Researcher: The target is a plasmid stabilisation system protein from *Shewanella*, possibly one domain of it. Its sequence is: MNNALEILYTEAFKADVKIAINWKSKVIGLAEARDLIKGLLRDIDNQIRLFPESGSQIDFVPIGVHYSALLKGDYRAVYKIEQDSSGKMTIYLLMFCHQRMDYQTLMRQRHMMKIMNK
The binder is a 79-residue minibinder, and this is the starting template: SAAGRYSAEELVAIFRRVAGESFSDDPEVLRRAALRFVSLLEQADPALAALYLDPEVSEEERRRVYRLGMERIVEFRSQ

Predicted structure:
């Protein structure tokens, strides 16, 4: 049975990608950085579409929010899976960061700031 | 099919090497994905599936074939 799946690139994720391209461009040049990261994003998108369950699970224990993470090259994408009663799956890409970043702490900070501002 | 010459355990081992750290450590998730990938690739592009499974292909080339195969499956299924 073919289940509907939609991937939504959040504004935070897109901003993260632009920052990552900018930093990488200082090492390998803008065109090369764009090509590299665009390729990683394509790989991430394809893997999520075929194997949404393949990411590592992240639990924010105090808040009880569940996320998934994929490592591609030197970067990590954090995403959330939501599934409705019909089986439709919506994937929200939330964060894109270098693998050395403490992404769990960053996600917690972003979540807490969102609650405080809303 | 080219996959028929391999045990399930061998297909999982091949997949694990090309998928690397990007896939979950859960053995059941990995096994399901490994077997499904080969099945979907054979449907989408049998020649590419044969190349993916070719024992003479280098690990680096197999990783490239894997990434191309993922794209082909997604495109095939989006029709």
């Amino acid at each position: 049975m073919n289940n509907a799946l939609e991937i939504l690139y959040t504004e935070a994720f897109k901003a993260d990608v632009k920052i990552a391209i900018n930093w990488k461009s200082k090492v390998i040049g803008l065109a090369e950085a764009r090509d590299l990261i665009k390729g990683l994003l394509r790989d991430i998108d394809n893997q999520i579409r075929l194997f949404p369950e393949s990411g590592s699970q992240i639990d924010f224990v105090p808040i009880g929010v569940h996320y998934s993470a994929l490592l591609k090259g030197d970067y990590r994408a954090v995403y959330k899976i939501e599934q409705d009663s019909s089986g439709k799956m919506t994937i929200y890409l939330l964060m894109f960061c270098h693998q050395r970043m403490d992404y769990q702490t960053l996600m917690r900070q972003r979540h807490m700031m969102k609650i405080m501002n809303k | 099919s080219a996959a028929g010459r391999y045990s399930a355990e061998e297909l999982v081992a091949i997949f694990r090497r090309v998928a690397g750290e990007s896939f979950s450590d859960d053995p059941e998730v990995l096994r399901r994905a490994a077997l499904r990938f080969v099945s979907l690739l054979e449907q989408a592009d049998p020649a590419l599936a044969a190349l993916y499974l070719d024992p003479e292909v280098s690990e680096e080339e197999r990783r490239r074939v894997y990434r191309l195969g993922m794209e082909r499956i997604v495109e095939f299924r989006s029709q």
How does it sit?

Modeller: Before that, one caution: nothing here has been tested at the bench, and every structure and effect described is a computed prediction. In the model, the binder lies across a target helix running roughly from R42 to L50, the loop from F51 to S56, and the strand residues L71 and K72. Three binder regions make the contact. At the end of helix 1, E21 packs against target L71, and S22 hydrogen-bonds to target Q47 through both side chain and backbone. In the following loop, F23 packs on target Q47, F51 and S54, while S24 pairs backbone to backbone with target S54. Helix 2 lays A33 and R36 on target F51. Helix 4 brings M70, I73 and V74 onto the target helix, and E71 forms a salt bridge with target R42.

Researcher: Take the loop first. What does F23L do, swapping the aromatic ring for a branched aliphatic chain?

Modeller: Predicted affinity decreases sharply, so the template stays as it is. F23 touches target Q47, F51 and S54; with L23 the model finds no dependable placement for the binder, so there are no new contacts to read. Losing the aromatic ring is a likely cause.

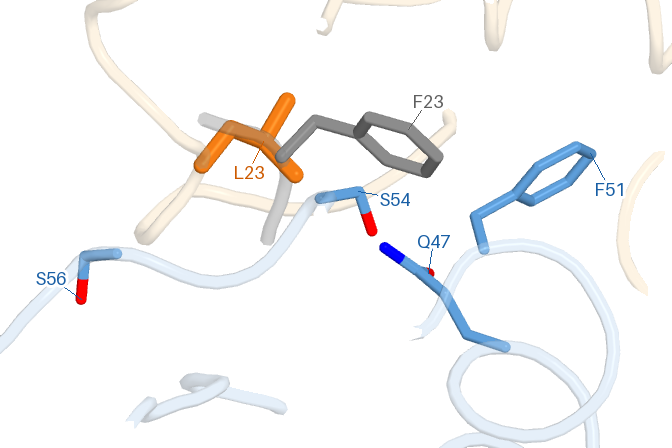
Close-up of F23L with target residues Q47, F51, S54 and S56; the old side chain is gray, the new one orange and the target blue. Only one of the repeated predictions is pictured each time, with dashes for its possible hydrogen bonds; some don't hold up in repeat predictions, and the text doesn't count them.

Researcher: And A33L, on helix 2, where a small side chain faces target F51?

Modeller: The mutant underperforms in silico by a wide margin, and the template is kept. A33 rests on target F51, but with L33 the predicted complex is no longer reliable. The extra bulk may be too much for this spot.

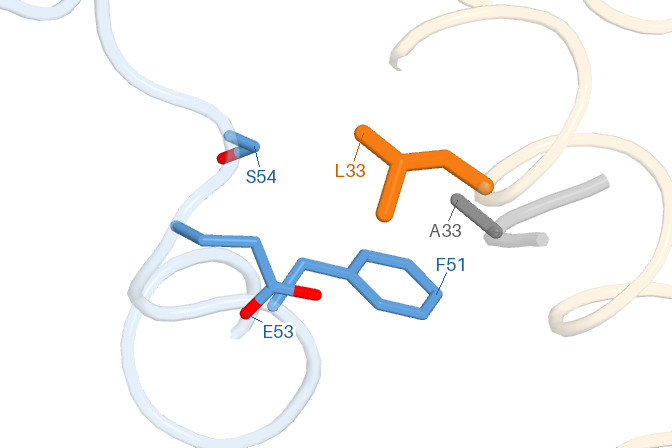
Close-up of A33L with target residues F51, E53 and S54.

Researcher: Back to the loop with F23M, which is long, flexible and still hydrophobic.

Modeller: Computed binding goes down heavily, and F23 remains. Again the contacts with target Q47, F51 and S54 give way to a pose the model can't trust. M23 is greasy but not aromatic, which may be what matters.

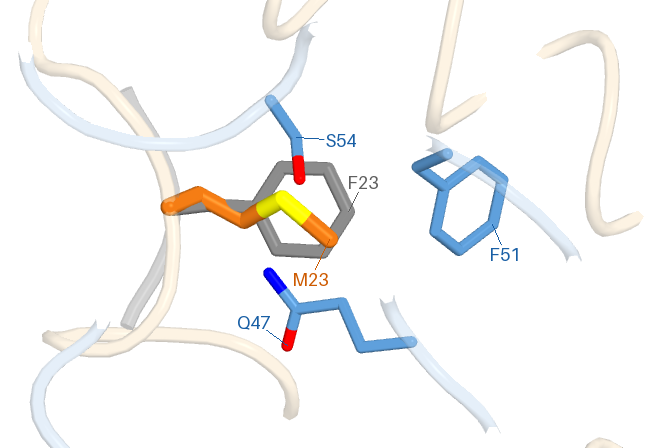
Close-up of F23M with target residues Q47, F51 and S54.

Researcher: V74 on helix 4 packs on target N46, R49 and L50. What about V74R?

Modeller: The predicted effect is negative, plainly so, and V74 stays. R74 does gain a salt bridge with target D45 and a hydrogen bond to target N46, but it also sits near target R42 and R49. Repulsion between like charges probably outweighs those gains. Elsewhere, the backbone bonds from S22 to target Q47 and from S24 to target S54 disappear.

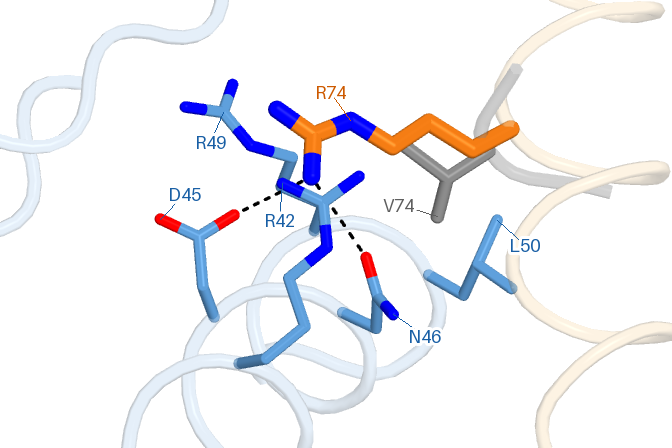
Close-up of V74R with target residues R42, D45, N46, R49 and L50.

Researcher: One turn earlier on that helix, what does M70L do?

Modeller: It underperforms the template, which is unchanged. M70 packs on target N46, Q47, L50 and F51. L70 keeps only light contact with D43, N46, L50 and F51 of the target, perhaps because its side chain is shorter.

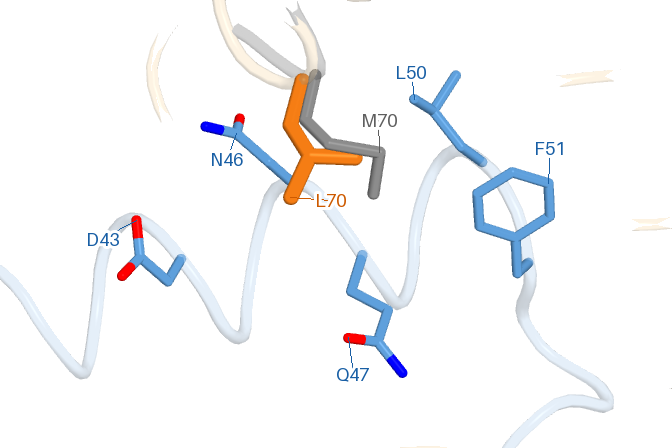
Close-up of M70L with target residues D43, N46, Q47, L50 and F51.

Researcher: V74 again, this time trimmed with V74A?

Modeller: Predicted affinity decreases clearly, and V74 is retained. A74 grazes target N46 and loses its hold on R49 and L50, as might be expected of so small a side chain. The whole pose shifts too: F23 picks up a backbone hydrogen bond to target Q47, while S22 and S24 lose their backbone bonds to the target.

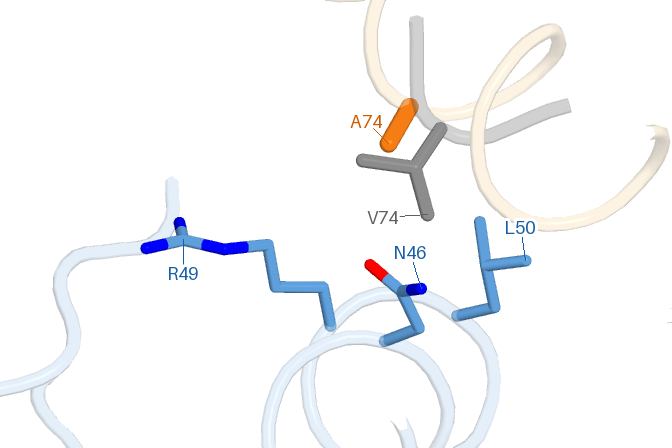
Close-up of V74A with target residues N46, R49 and L50.

Researcher: How does F23I compare, with its branch close to the backbone?

Modeller: Computed binding drops a long way, so the template keeps F23. The model can't place this mutant with confidence either. I23 is another aliphatic side chain without a ring, consistent with a need for aromatic character.

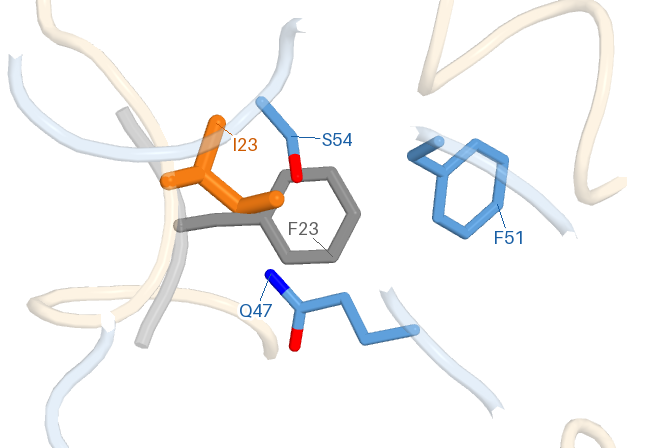
Close-up of F23I with target residues Q47, F51 and S54.

Researcher: Next door is S22, small and polar. What does S22M do?

Modeller: The predicted effect is strongly negative, and S22 stays. S22 bonds to target Q47 and packs on target K72; M22 leaves no trustworthy pose. Its side chain is larger and can't replace the serine's hydrogen bond, so either difference could be to blame.

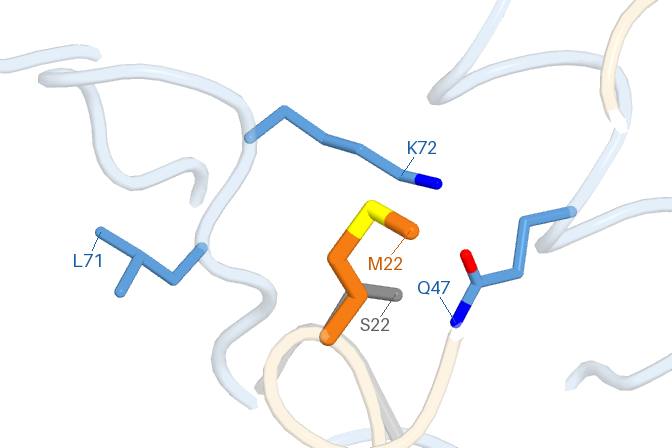
Close-up of S22M with target residues Q47, L71 and K72.

Researcher: At A33, facing target F51, what of A33R, which is both long and charged?

Modeller: It falls far behind the template in silico, and A33 is kept. No reliable complex emerges with R33. Like L33, it is much larger than alanine, so size is the simplest shared explanation.

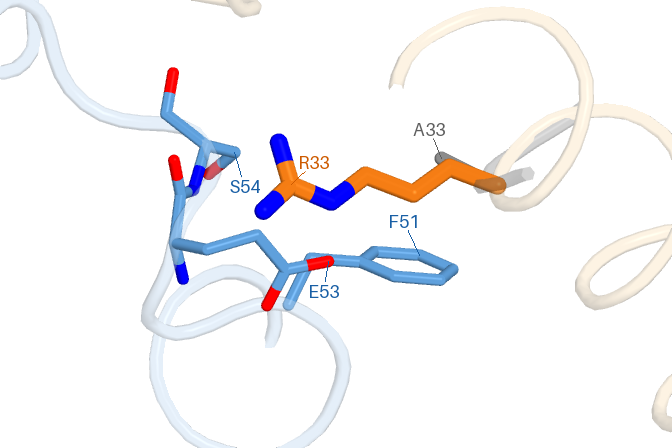
Close-up of A33R, laid onto the earlier design's pose, with target residues F51, E53 and S54.

Researcher: R77, near the end of helix 4, only skims target L50. Does R77K alter anything?

Modeller: Predicted affinity is essentially unchanged, and the change is not carried forward. K77 skims target L50 just as R77 does, and it keeps the positive charge and much of the length.

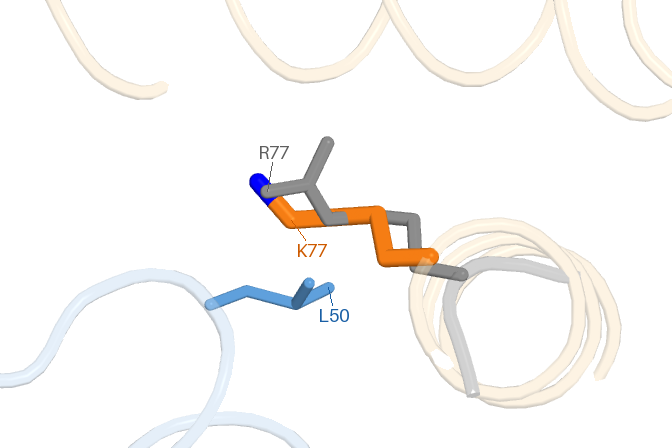
Close-up of R77K with target residue L50.

Researcher: And F23V, a smaller aliphatic residue in the loop?

Modeller: The mutant underperforms by a large margin, leaving F23 in the template. Its contacts with target Q47, F51 and S54 are replaced by an unsettled prediction. V23 is both smaller than phenylalanine and non-aromatic.

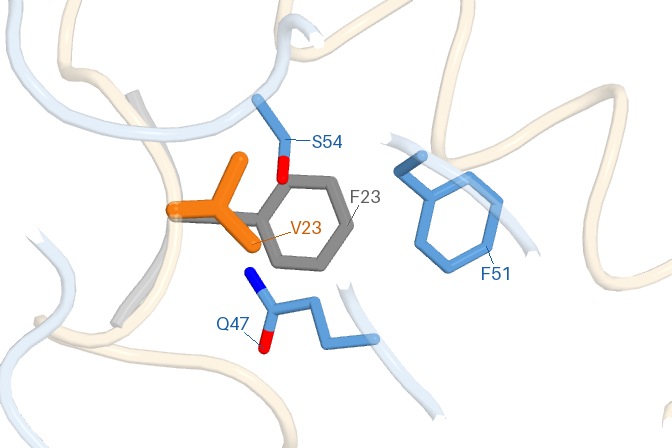
Close-up of F23V with target residues Q47, F51 and S54.

Researcher: E71 holds a salt bridge with target R42. What happens with E71W?

Modeller: Computed binding stays about level, so E71 remains in the template. The salt bridge vanishes and W71 only brushes target N46. The listed contacts don't explain why so little is lost.

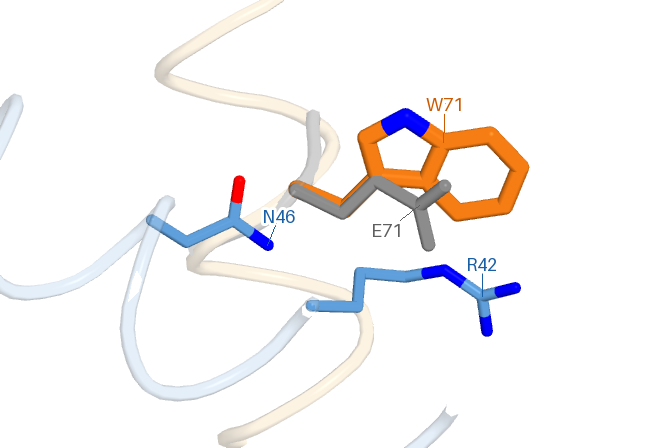
Close-up of E71W with target residues R42 and N46.

Researcher: S24 pairs with target S54 through its backbone. Does S24G matter, given that the side chain isn't part of that bond?

Modeller: Yes: the predicted effect is negative, and S24 stays. G24 has no steady contact with the target, and the backbone pairing is gone. Glycine's extra flexibility may loosen the loop. V29 on helix 2 now packs on target S54, without making up the difference.

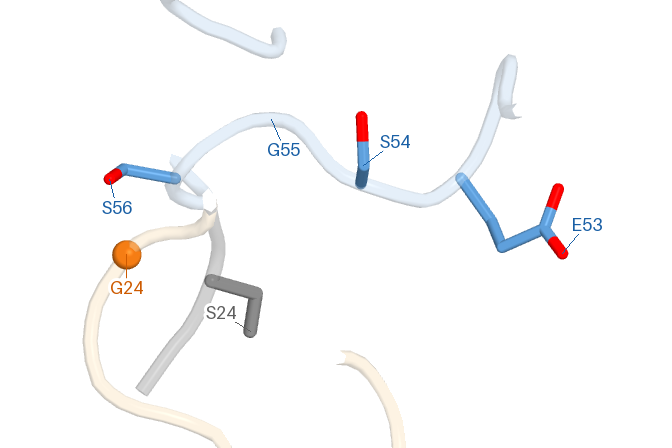
Close-up of S24G with target residues E53, S54, G55 and S56.

Researcher: What about E71L, which puts an aliphatic side chain opposite target R42?

Modeller: Predicted affinity falls steeply, and the template holds. L71 loses the salt bridge and lightly touches target N46. The lost charge pairing may contribute, but W71 loses it as well at almost no predicted cost, so it can't be the whole story.

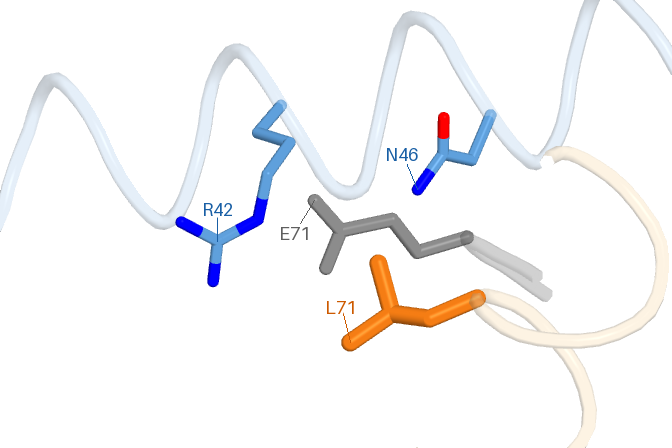
Close-up of E71L with target residues R42 and N46.

Researcher: And E71D, with the same charge on a shorter side chain?

Modeller: This one outperforms the template in silico, so D71 is carried forward. It keeps the salt bridge with target R42 and adds a hydrogen bond to target N46, and V29 now packs on target S54. The shorter acid seems able to serve both helix residues.

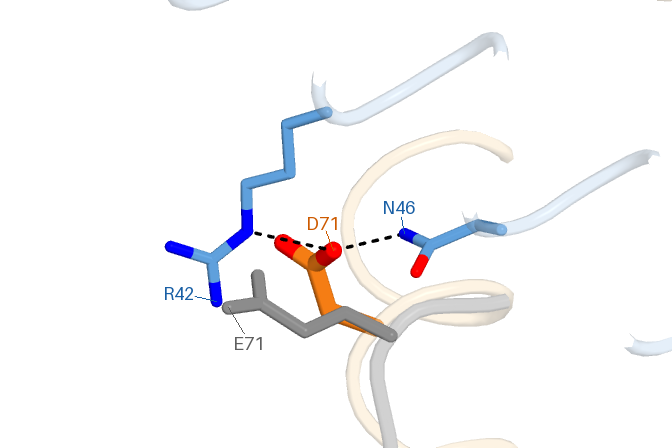
Close-up of E71D with target residues R42 and N46.

Researcher: With D71 in the template, what does R77A do? R77 lightly touches target M1 and L50 there.

Modeller: Computed binding goes down severely, so R77 stays alongside D71. A77 has no steady contact with the target, and S22 loses a hydrogen bond to target K72. Such faint contacts don't account for so large a drop, though alanine does remove both the length and the charge that lysine preserves.

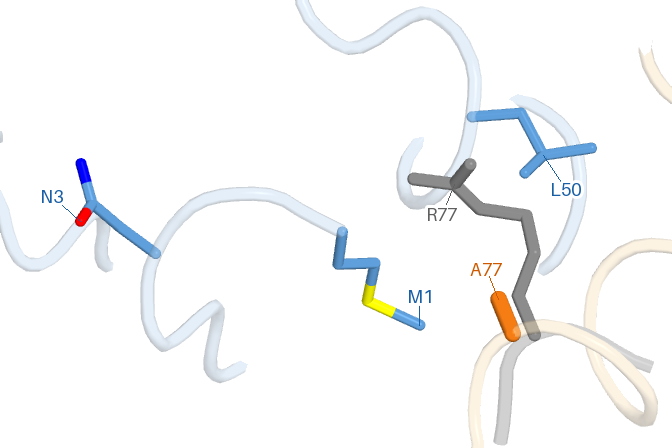
Close-up of R77A with target residues M1, N3 and L50.

Researcher: On the same template, how does F23K fare, with a positive charge in the loop?

Modeller: The predicted effect is negative, and large; F23 and D71 both remain. No dependable pose is found. K23 swaps an aromatic, hydrophobic side chain for a charged one, which probably suits target F51 poorly.

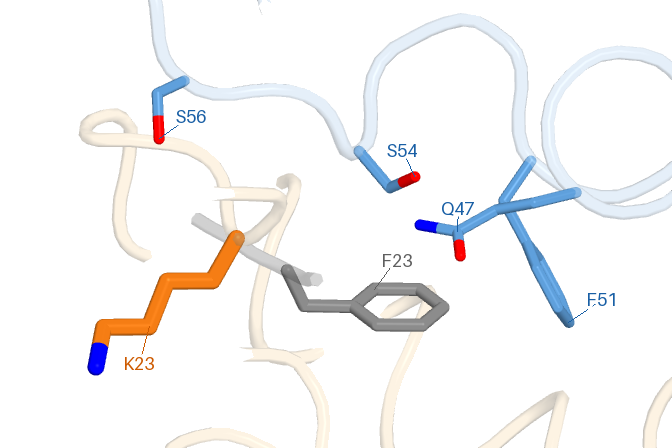
Close-up of F23K with target residues Q47, F51, S54 and S56.

Researcher: And S24N, which gives that loop position a longer polar side chain?

Modeller: Predicted affinity increases, and N24 joins D71 in the template. The backbone pairing with target S54 survives, while the new side chain hydrogen-bonds to the backbone of target E53 and G55 and packs on S54 and G55. Those added polar contacts likely outweigh what S22 loses, namely its backbone bond to target Q47 and its bond to K72.

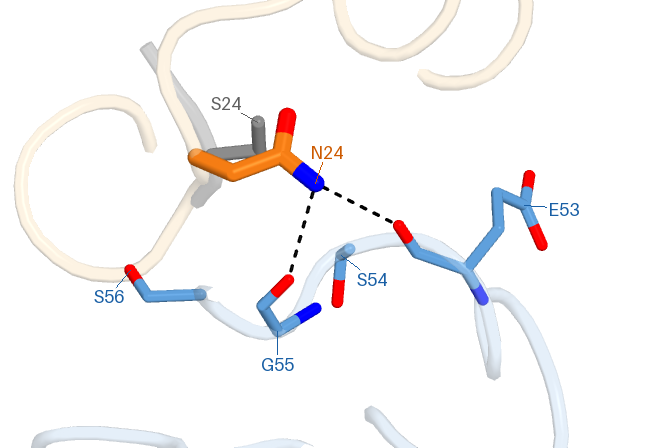
Close-up of S24N with target residues E53, S54, G55 and S56.

Researcher: So which design stands best overall, and how does it compare with the start?

Modeller: The best is the template carrying E71D/S24N, predicted to bind far better than the starting design, with a confident modelled interface. Its sequence is: SAAGRYSAEELVAIFRRVAGESFNDDPEVLRRAALRFVSLLEQADPALAALYLDPEVSEEERRRVYRLGMDRIVEFRSQ

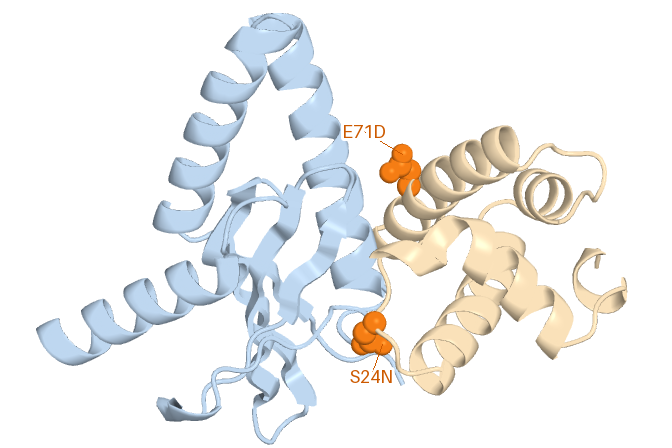
The whole final complex, with the target pale blue, the binder pale orange, and the changed side chains D71 and N24 as orange spheres.

Researcher: What does this target want from a binder, then?

Modeller: The predictions favor an aromatic anchor at position 23, against target Q47, F51 and S54: L, M, I, V and K all fail badly there. Beside it, keep S22 small and polar, since methionine does poorly, and use asparagine at 24 to reach the backbone of the target's 53–55 loop. Glycine there is predicted to weaken binding.

Researcher: And the helices?

Modeller: Keep position 33 small against target F51; both larger residues tried there fare very badly. On helix 4, M70 and V74 suit the target helix: leucine at 70 loses packing, alanine at 74 is too slight, and arginine at 74 meets target R42 and R49. At 71, a short acid is favored for target R42 and N46, though tryptophan's near-neutral result leaves the role of charge there uncertain. At 77, keep a long, positive side chain, even though the contacts don't show why it matters.

Researcher: Any contact that misleads?

Modeller: V29 packing on target S54. It appears in mutants predicted to be better and in others predicted to be worse, so gaining it is no sign of improvement by itself. The broader lesson is to avoid bulk at 33, positive charge at 74, and any loss of the ring at 23.